# Fitting a helical minibinder to a flavin reductase like protein

Covering a site built from strands, loops and helices is a problem of both shape and chemistry. A binder must bury nonpolar surface without crowding it, and must compensate any polar group it removes from water. Here the site belongs to a flavin reductase like domain-containing protein from Pseudomonadota, and the binder is a three-helix design of 68 residues.

Target sequence: MGRFAGAVNVITTEEHGAPSGLIATAVCSLSFDPPSVLVCVNKTASAHDVILRRGAFAVNLLSPTLSHVANRFQTRKGSDRFEESCWAAGKTGAPLLKGAPMALDCRLSHTYDGYSHSVLIGIVEDVRLAEGDSHNSLLWQGRRYHTPIEFVELVRRPADVRVVLDEMLF

Starting binder sequence: SMSPAEQNYNAMAFAAFAFLFSKAPTKEKKREVVEEALRTADRLRRNGLVELAAAFEDFFIDVVRGSQ

All structures are computed, and the effect of each edit is inferred from a model's assessment of the predicted interface, not measured. Each round alters the current lead, meaning the best binder up to that point.

## Helix 3 and the target's terminal segments

Round 1 makes F60→I in helix 3, an edit predicted to be strongly beneficial. The model cannot place the starting binder reliably, whereas the variant docks with I60 against target L165. A compact, branched side chain plausibly fits beside this helical leucine better than a broad ring, although there are no earlier contacts to compare. The variant becomes the current lead.

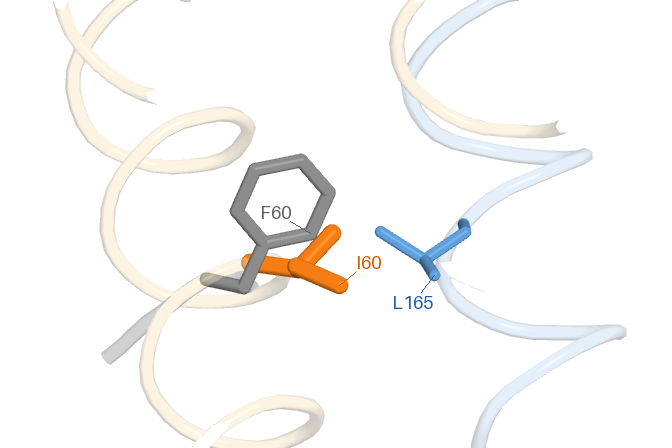
F60→I beside target L165, with the old side chain in gray, the new one in orange and the target in blue. These views use one predicted model apiece and draw its polar contacts as dashes; the text counts only contacts that most of the models share.

Round 2 combines A5→H in helix 1 with K27→M in helix 2, and the result is less likely to bind, by the model. Binder A5 rests on target G6 and A7; histidine keeps the A7 contact, reaches target L138 and hydrogen-bonds to the G6 backbone. Methionine, however, largely gives up the lysine's packing against target L169, and binder N8 leaves target A7. These losses may outweigh the gains, which include a salt bridge from binder E35 to target R162. Neither edit can be blamed alone, and both are dropped.

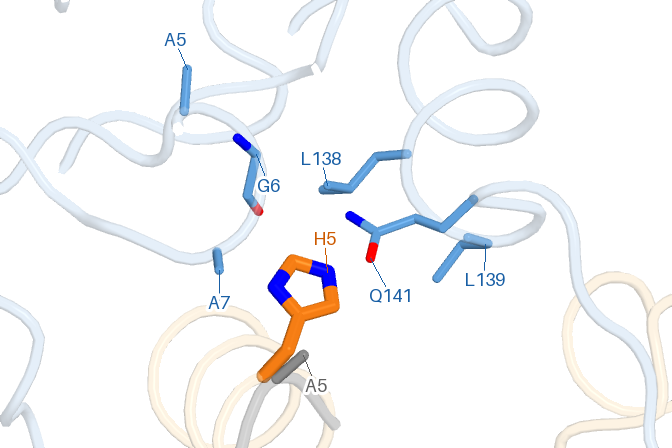
A5→H with target A5, G6, A7, L138, L139 and Q141.

In round 3, A15→V in helix 1 is predicted to be strongly deleterious. The alanine sits against L104 on a target strand, and with valine the model finds no dependable binding arrangement. The current lead, which is retained, may be unable to accommodate two more methyl groups as it is presently seated.

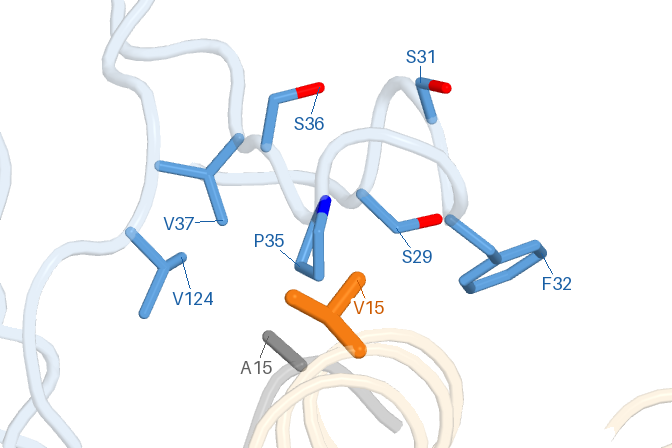
A15→V with target S29, S31, F32, P35, S36, V37 and V124.

Round 4 pairs P4→W in helix 1 with I61→L in helix 3, lowering the predicted likelihood of binding. Beforehand, binder P4 only grazes target A7, while I61 lies against target V161 and L165; afterwards, the binder's placement is uncertain. Either the bulky indole or the altered branching at position 61 could be responsible, and neither is kept.

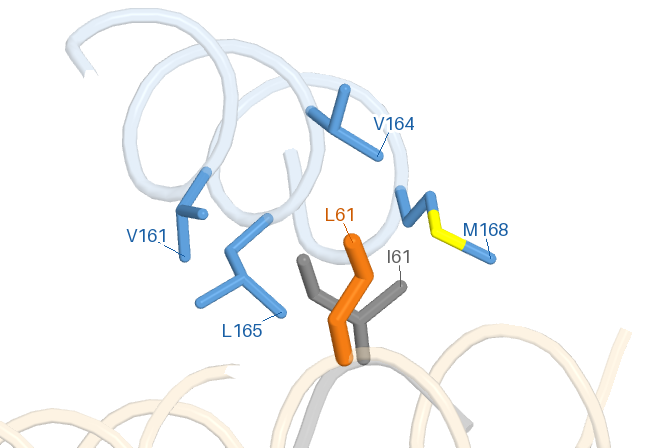
I61→L with target V161, V164, L165 and M168.

## Around target S29 and F32

Round 5 introduces F14→S in helix 1, and the model judges binding much more likely. The phenylalanine presses on target S29, which the serine hardly reaches. Meanwhile, binder A5, E6 and Y9 all gain contact with target F4, while a few contacts lapse, including that of binder A15 with target L104. Removing a large ring from beside a small polar residue appears to let the helix settle differently. S14 joins I60 in the current lead.

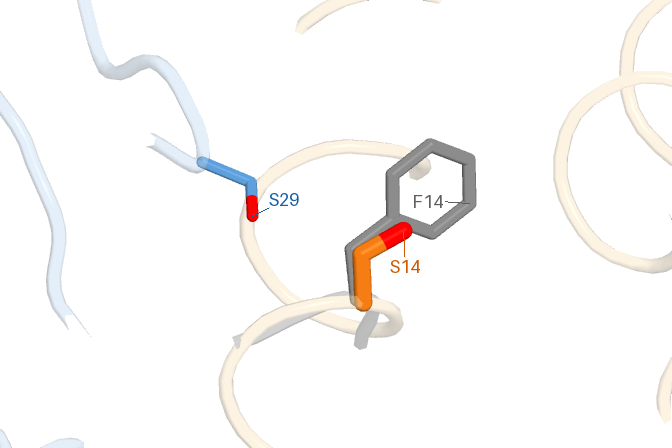
F14→S beside target S29.

D62→E in helix 3, the edit of round 6, is predicted to be neutral. With its extra methylene, glutamate lies against target F32, which aspartate only brushes. Binder E6, Y9 and L49 lose their contacts with target F4, perhaps cancelling that gain, and the current lead stands.

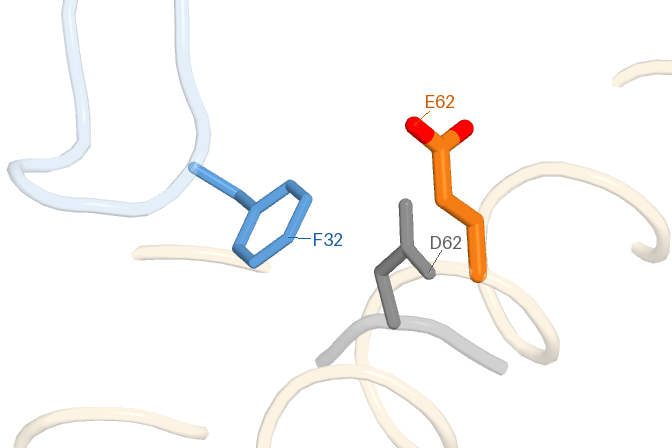
D62→E beside target F32.

Round 7 returns to A15→V, now alongside S14, and predicted binding is essentially unchanged. Loose alanine contacts give way to valine packing against target S29, F32, P35, V37 and L104, while binder A18 and V63 lose contact with target P35 and F32, respectively. The edit is not adopted, but the contrast with round 3 is instructive. The two backgrounds differ only at position 14, so room for valine seems to depend on the size of its neighbour.

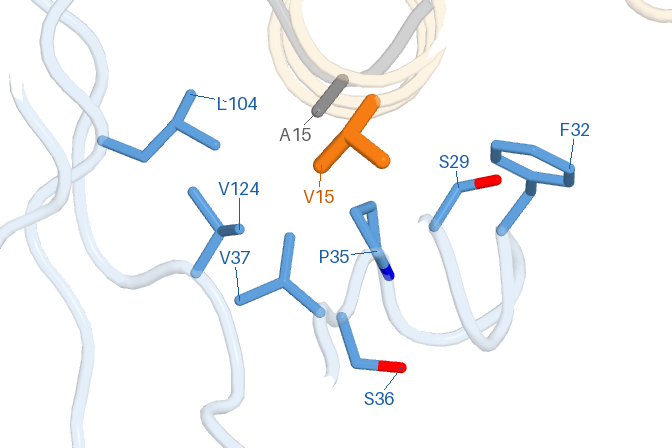
A15→V with target S29, F32, P35, S36, V37, L104 and V124.

In round 8, F59→A in helix 3 makes little difference to the prediction. Removing the ring nearly abolishes this position's contact with target F32, but binder S14 now meets that residue, and binder N8 hydrogen-bonds to the backbone of target V27. Such compensation may explain why the ring is dispensable. The current lead keeps F59.

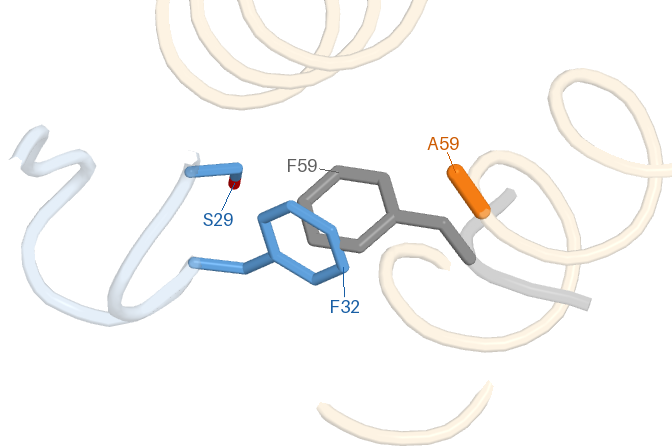
F59→A with target S29 and F32.

## Along helices 1 and 2

Round 9 tests N8→F in helix 1, which is predicted to be deleterious. The asparagine hydrogen-bonds to target N9 and the backbone of target G6, and also touches target A7. Phenylalanine instead leans on target T25 and A26. Its ring cannot replace the amide's hydrogen bonds, and the new packing is probably inadequate compensation, so N8 stays.

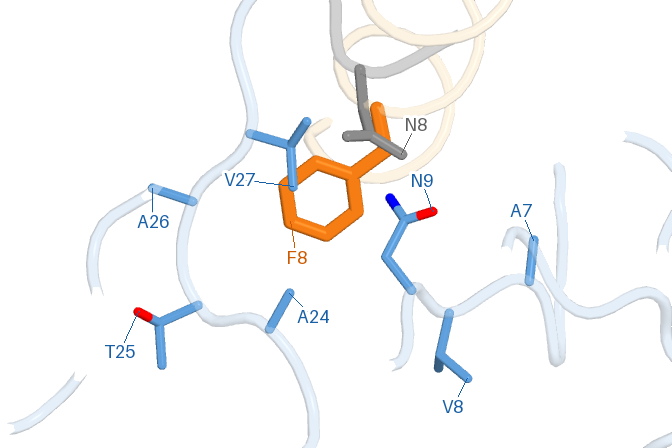
N8→F with target A7, V8, N9, A24, T25, A26 and V27.

With A37→G in helix 2, round 10 leaves the binder about as likely to bind, by the model. Neither residue makes a persistent target contact, although binder A15 regains target L104. Glycine generally destabilizes helices, but no net cost is evident here. The edit is not carried forward.

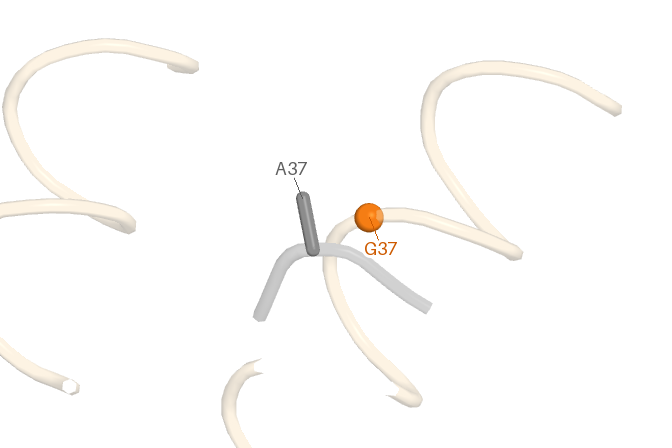
A37→G, with no target residue near enough to be drawn.

## The target's strands and flanking surfaces

Round 11 makes A18→L and F19→I together in helix 1, and binding becomes far less likely in the model. In the current lead, A18 tucks against target F32 and P35, while F19 spans target P35 and the strand from V124 to V127. The variant cannot be positioned with confidence. Leucine may crowd the loop, and isoleucine may cover too little of the strand, but this round cannot separate the two. Both are discarded.

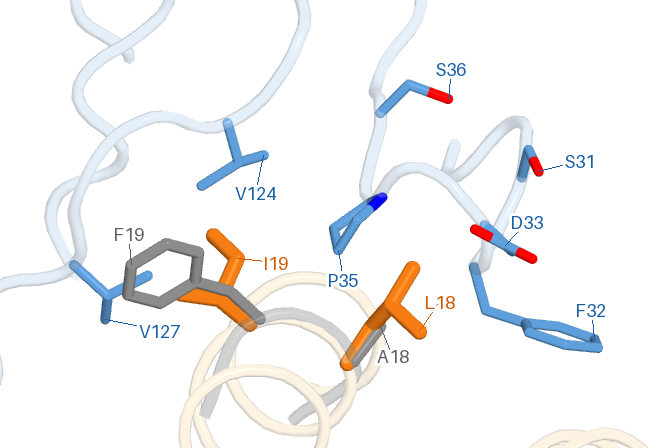
A18→L and F19→I laid onto the earlier design's pose, with target S31, F32, D33, P35, S36, V124 and V127.

Round 12 couples A16→V in helix 1 with D62→E in helix 3, a combination predicted to be beneficial. Where alanine meets only target V127, valine also reaches target M102 and L129, and E62 again rests on target F32. Binder A15 and L20 gain contacts with target L104 and V127, respectively. Because D62→E alone is neutral on the same lead, better filling of the nonpolar strand surface by valine is the likelier cause, though the edits could cooperate. Both enter the current lead.

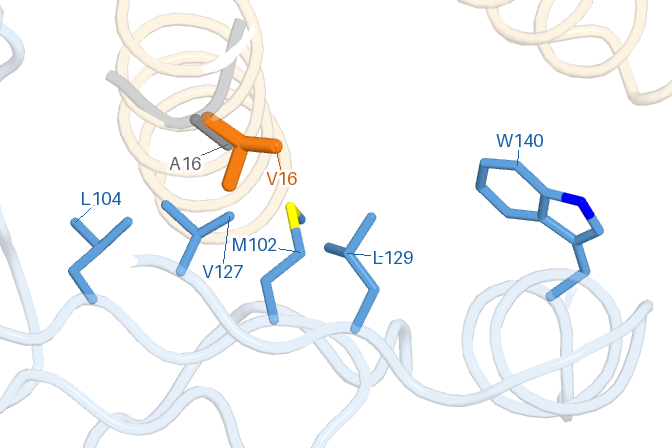
A16→V with target M102, L104, V127, L129 and W140.

In round 13, L38→Y in helix 2 and V63→W in helix 3 are jointly predicted to be deleterious. The leucine's contact with target L165 disappears, and tyrosine finds no lasting partner on the target. Tryptophan extends beyond the valine's contact with target F32 to S31, D33 and P35, yet binder A18 and F19 lose contacts on that loop, and I61 leaves target L165. The larger residues may gain surface at the expense of existing packing. Their separate effects are unresolved, and neither is retained.

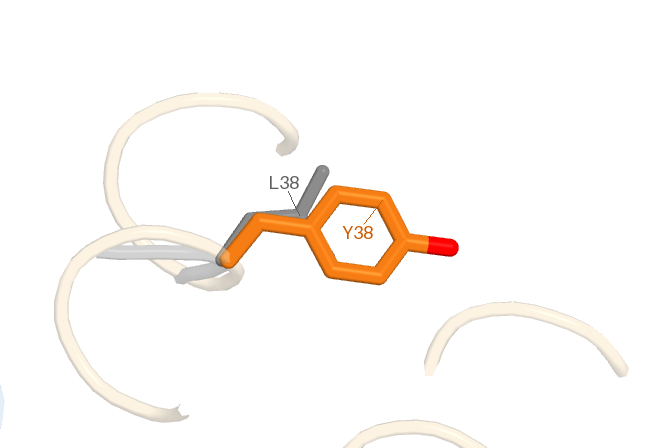
L38→Y with the old binder laid onto the new pose and no target residue near enough to be drawn.

Round 14 places F19→E in helix 1, sharply reducing the predicted chance of binding. The ring that covers target P35 and V124 through V127 is gone, and no reliable complex emerges. A carboxylate is costly to bury against proline and valine, and it may also be repelled by target E125 and D126. F19 remains.

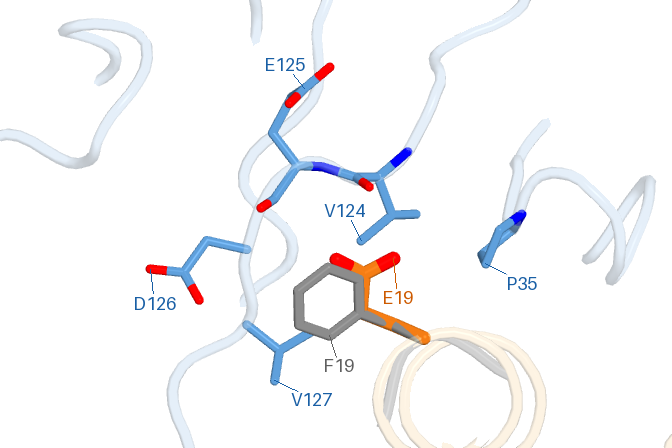
F19→E laid onto the earlier design's pose, with target P35, V124, E125, D126 and V127.

Round 15 joins R31→I in helix 2 to V63→M in helix 3, giving a variant that the model considers less likely to bind. Position 31 exchanges target F170 for M168 and L169, while methionine keeps little of the valine's contact with target F32. The binder shifts, and its E62 also loses F32. Weaker packing on that loop may contribute, but neither edit is isolated, and the current lead is unchanged.

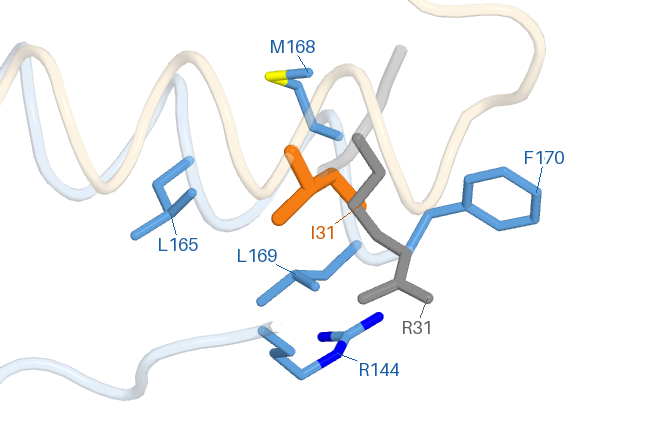
R31→I with target R144, L165, M168, L169 and F170.

## The target-facing side of helix 1

For A18→W in round 16, the predicted effect is strongly deleterious. Alanine fits closely against target F32 and P35, whereas the tryptophan variant has no well-defined docking. The simplest inference is that this loop leaves too little room for an indole, which is also consistent with the leucine-containing variant of round 11. Alanine is kept.

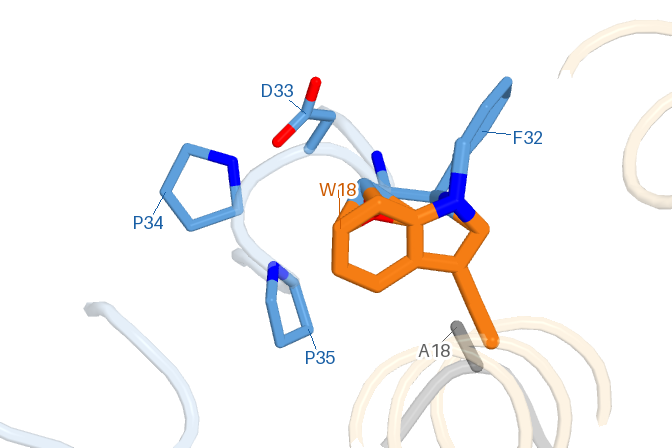
A18→W with target F32, D33, P34 and P35.

Round 17 makes M12→I, which is predicted to be neutral. Both side chains contact target M102 and L104, but isoleucine trades target V27 and V59 for L61. Elsewhere, binder L44 and L49 gain target L139, and binder A11 loses target V27. This nonpolar patch appears to accept either shape, and the current lead retains methionine.

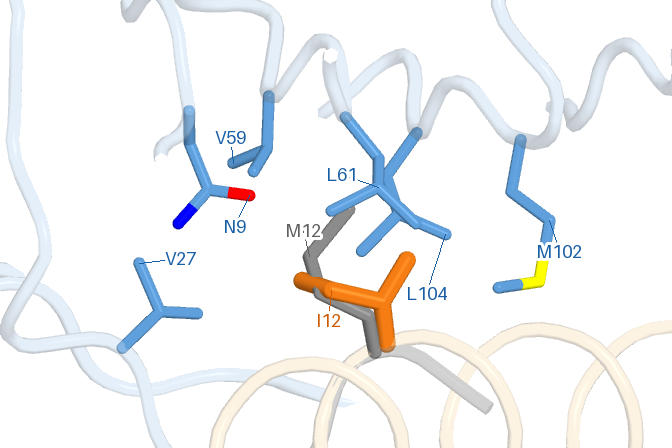
M12→I with target N9, V27, V59, L61, M102 and L104.

## The interface as a whole

The best design overall is that of round 12, carrying F14→S, A16→V, F60→I and D62→E. Its interface is confidently modelled, and it is predicted to be far more likely to bind than the start.

Final binder sequence: SMSPAEQNYNAMASAVFAFLFSKAPTKEKKREVVEEALRTADRLRRNGLVELAAAFEDFIIEVVRGSQ

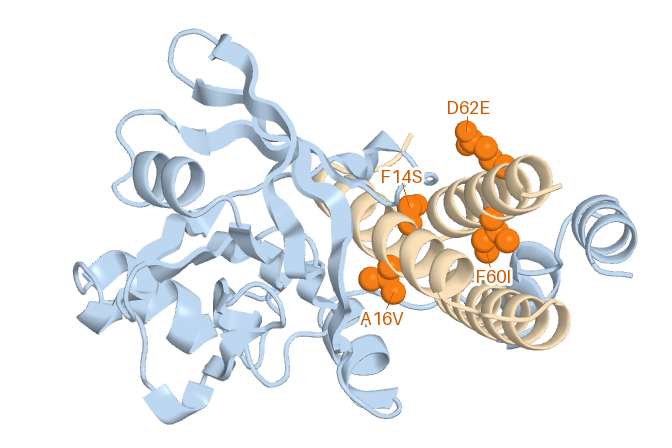
The final complex, with the target in pale blue, the binder in pale orange and side chains that differ from the start as orange spheres.

The predictions favor a binder whose first helix lays well-sized nonpolar side chains across the target's strands: methionine or isoleucine at 12, valine at 16 against target M102, V127 and L129, and phenylalanine at 19. They prefer small residues at 14 and 18, near target S29 and F32, and a hydrogen-bonding amide at 8 beside target N9. Position 15 tolerates valine with serine at 14, but not with phenylalanine there.

On the target's C-terminal helix, the model favors aliphatic packing around L165, with isoleucine at binder position 60 supported by V34, L38, I61 and V64. Salt bridges from binder D42 and E57 to target R157 border this patch, although no round tests them. The changes to avoid, by these predictions, are bulk at 14 or 18, negative charge at 19, and large aromatic residues that add contact while displacing existing hydrogen bonds or close packing.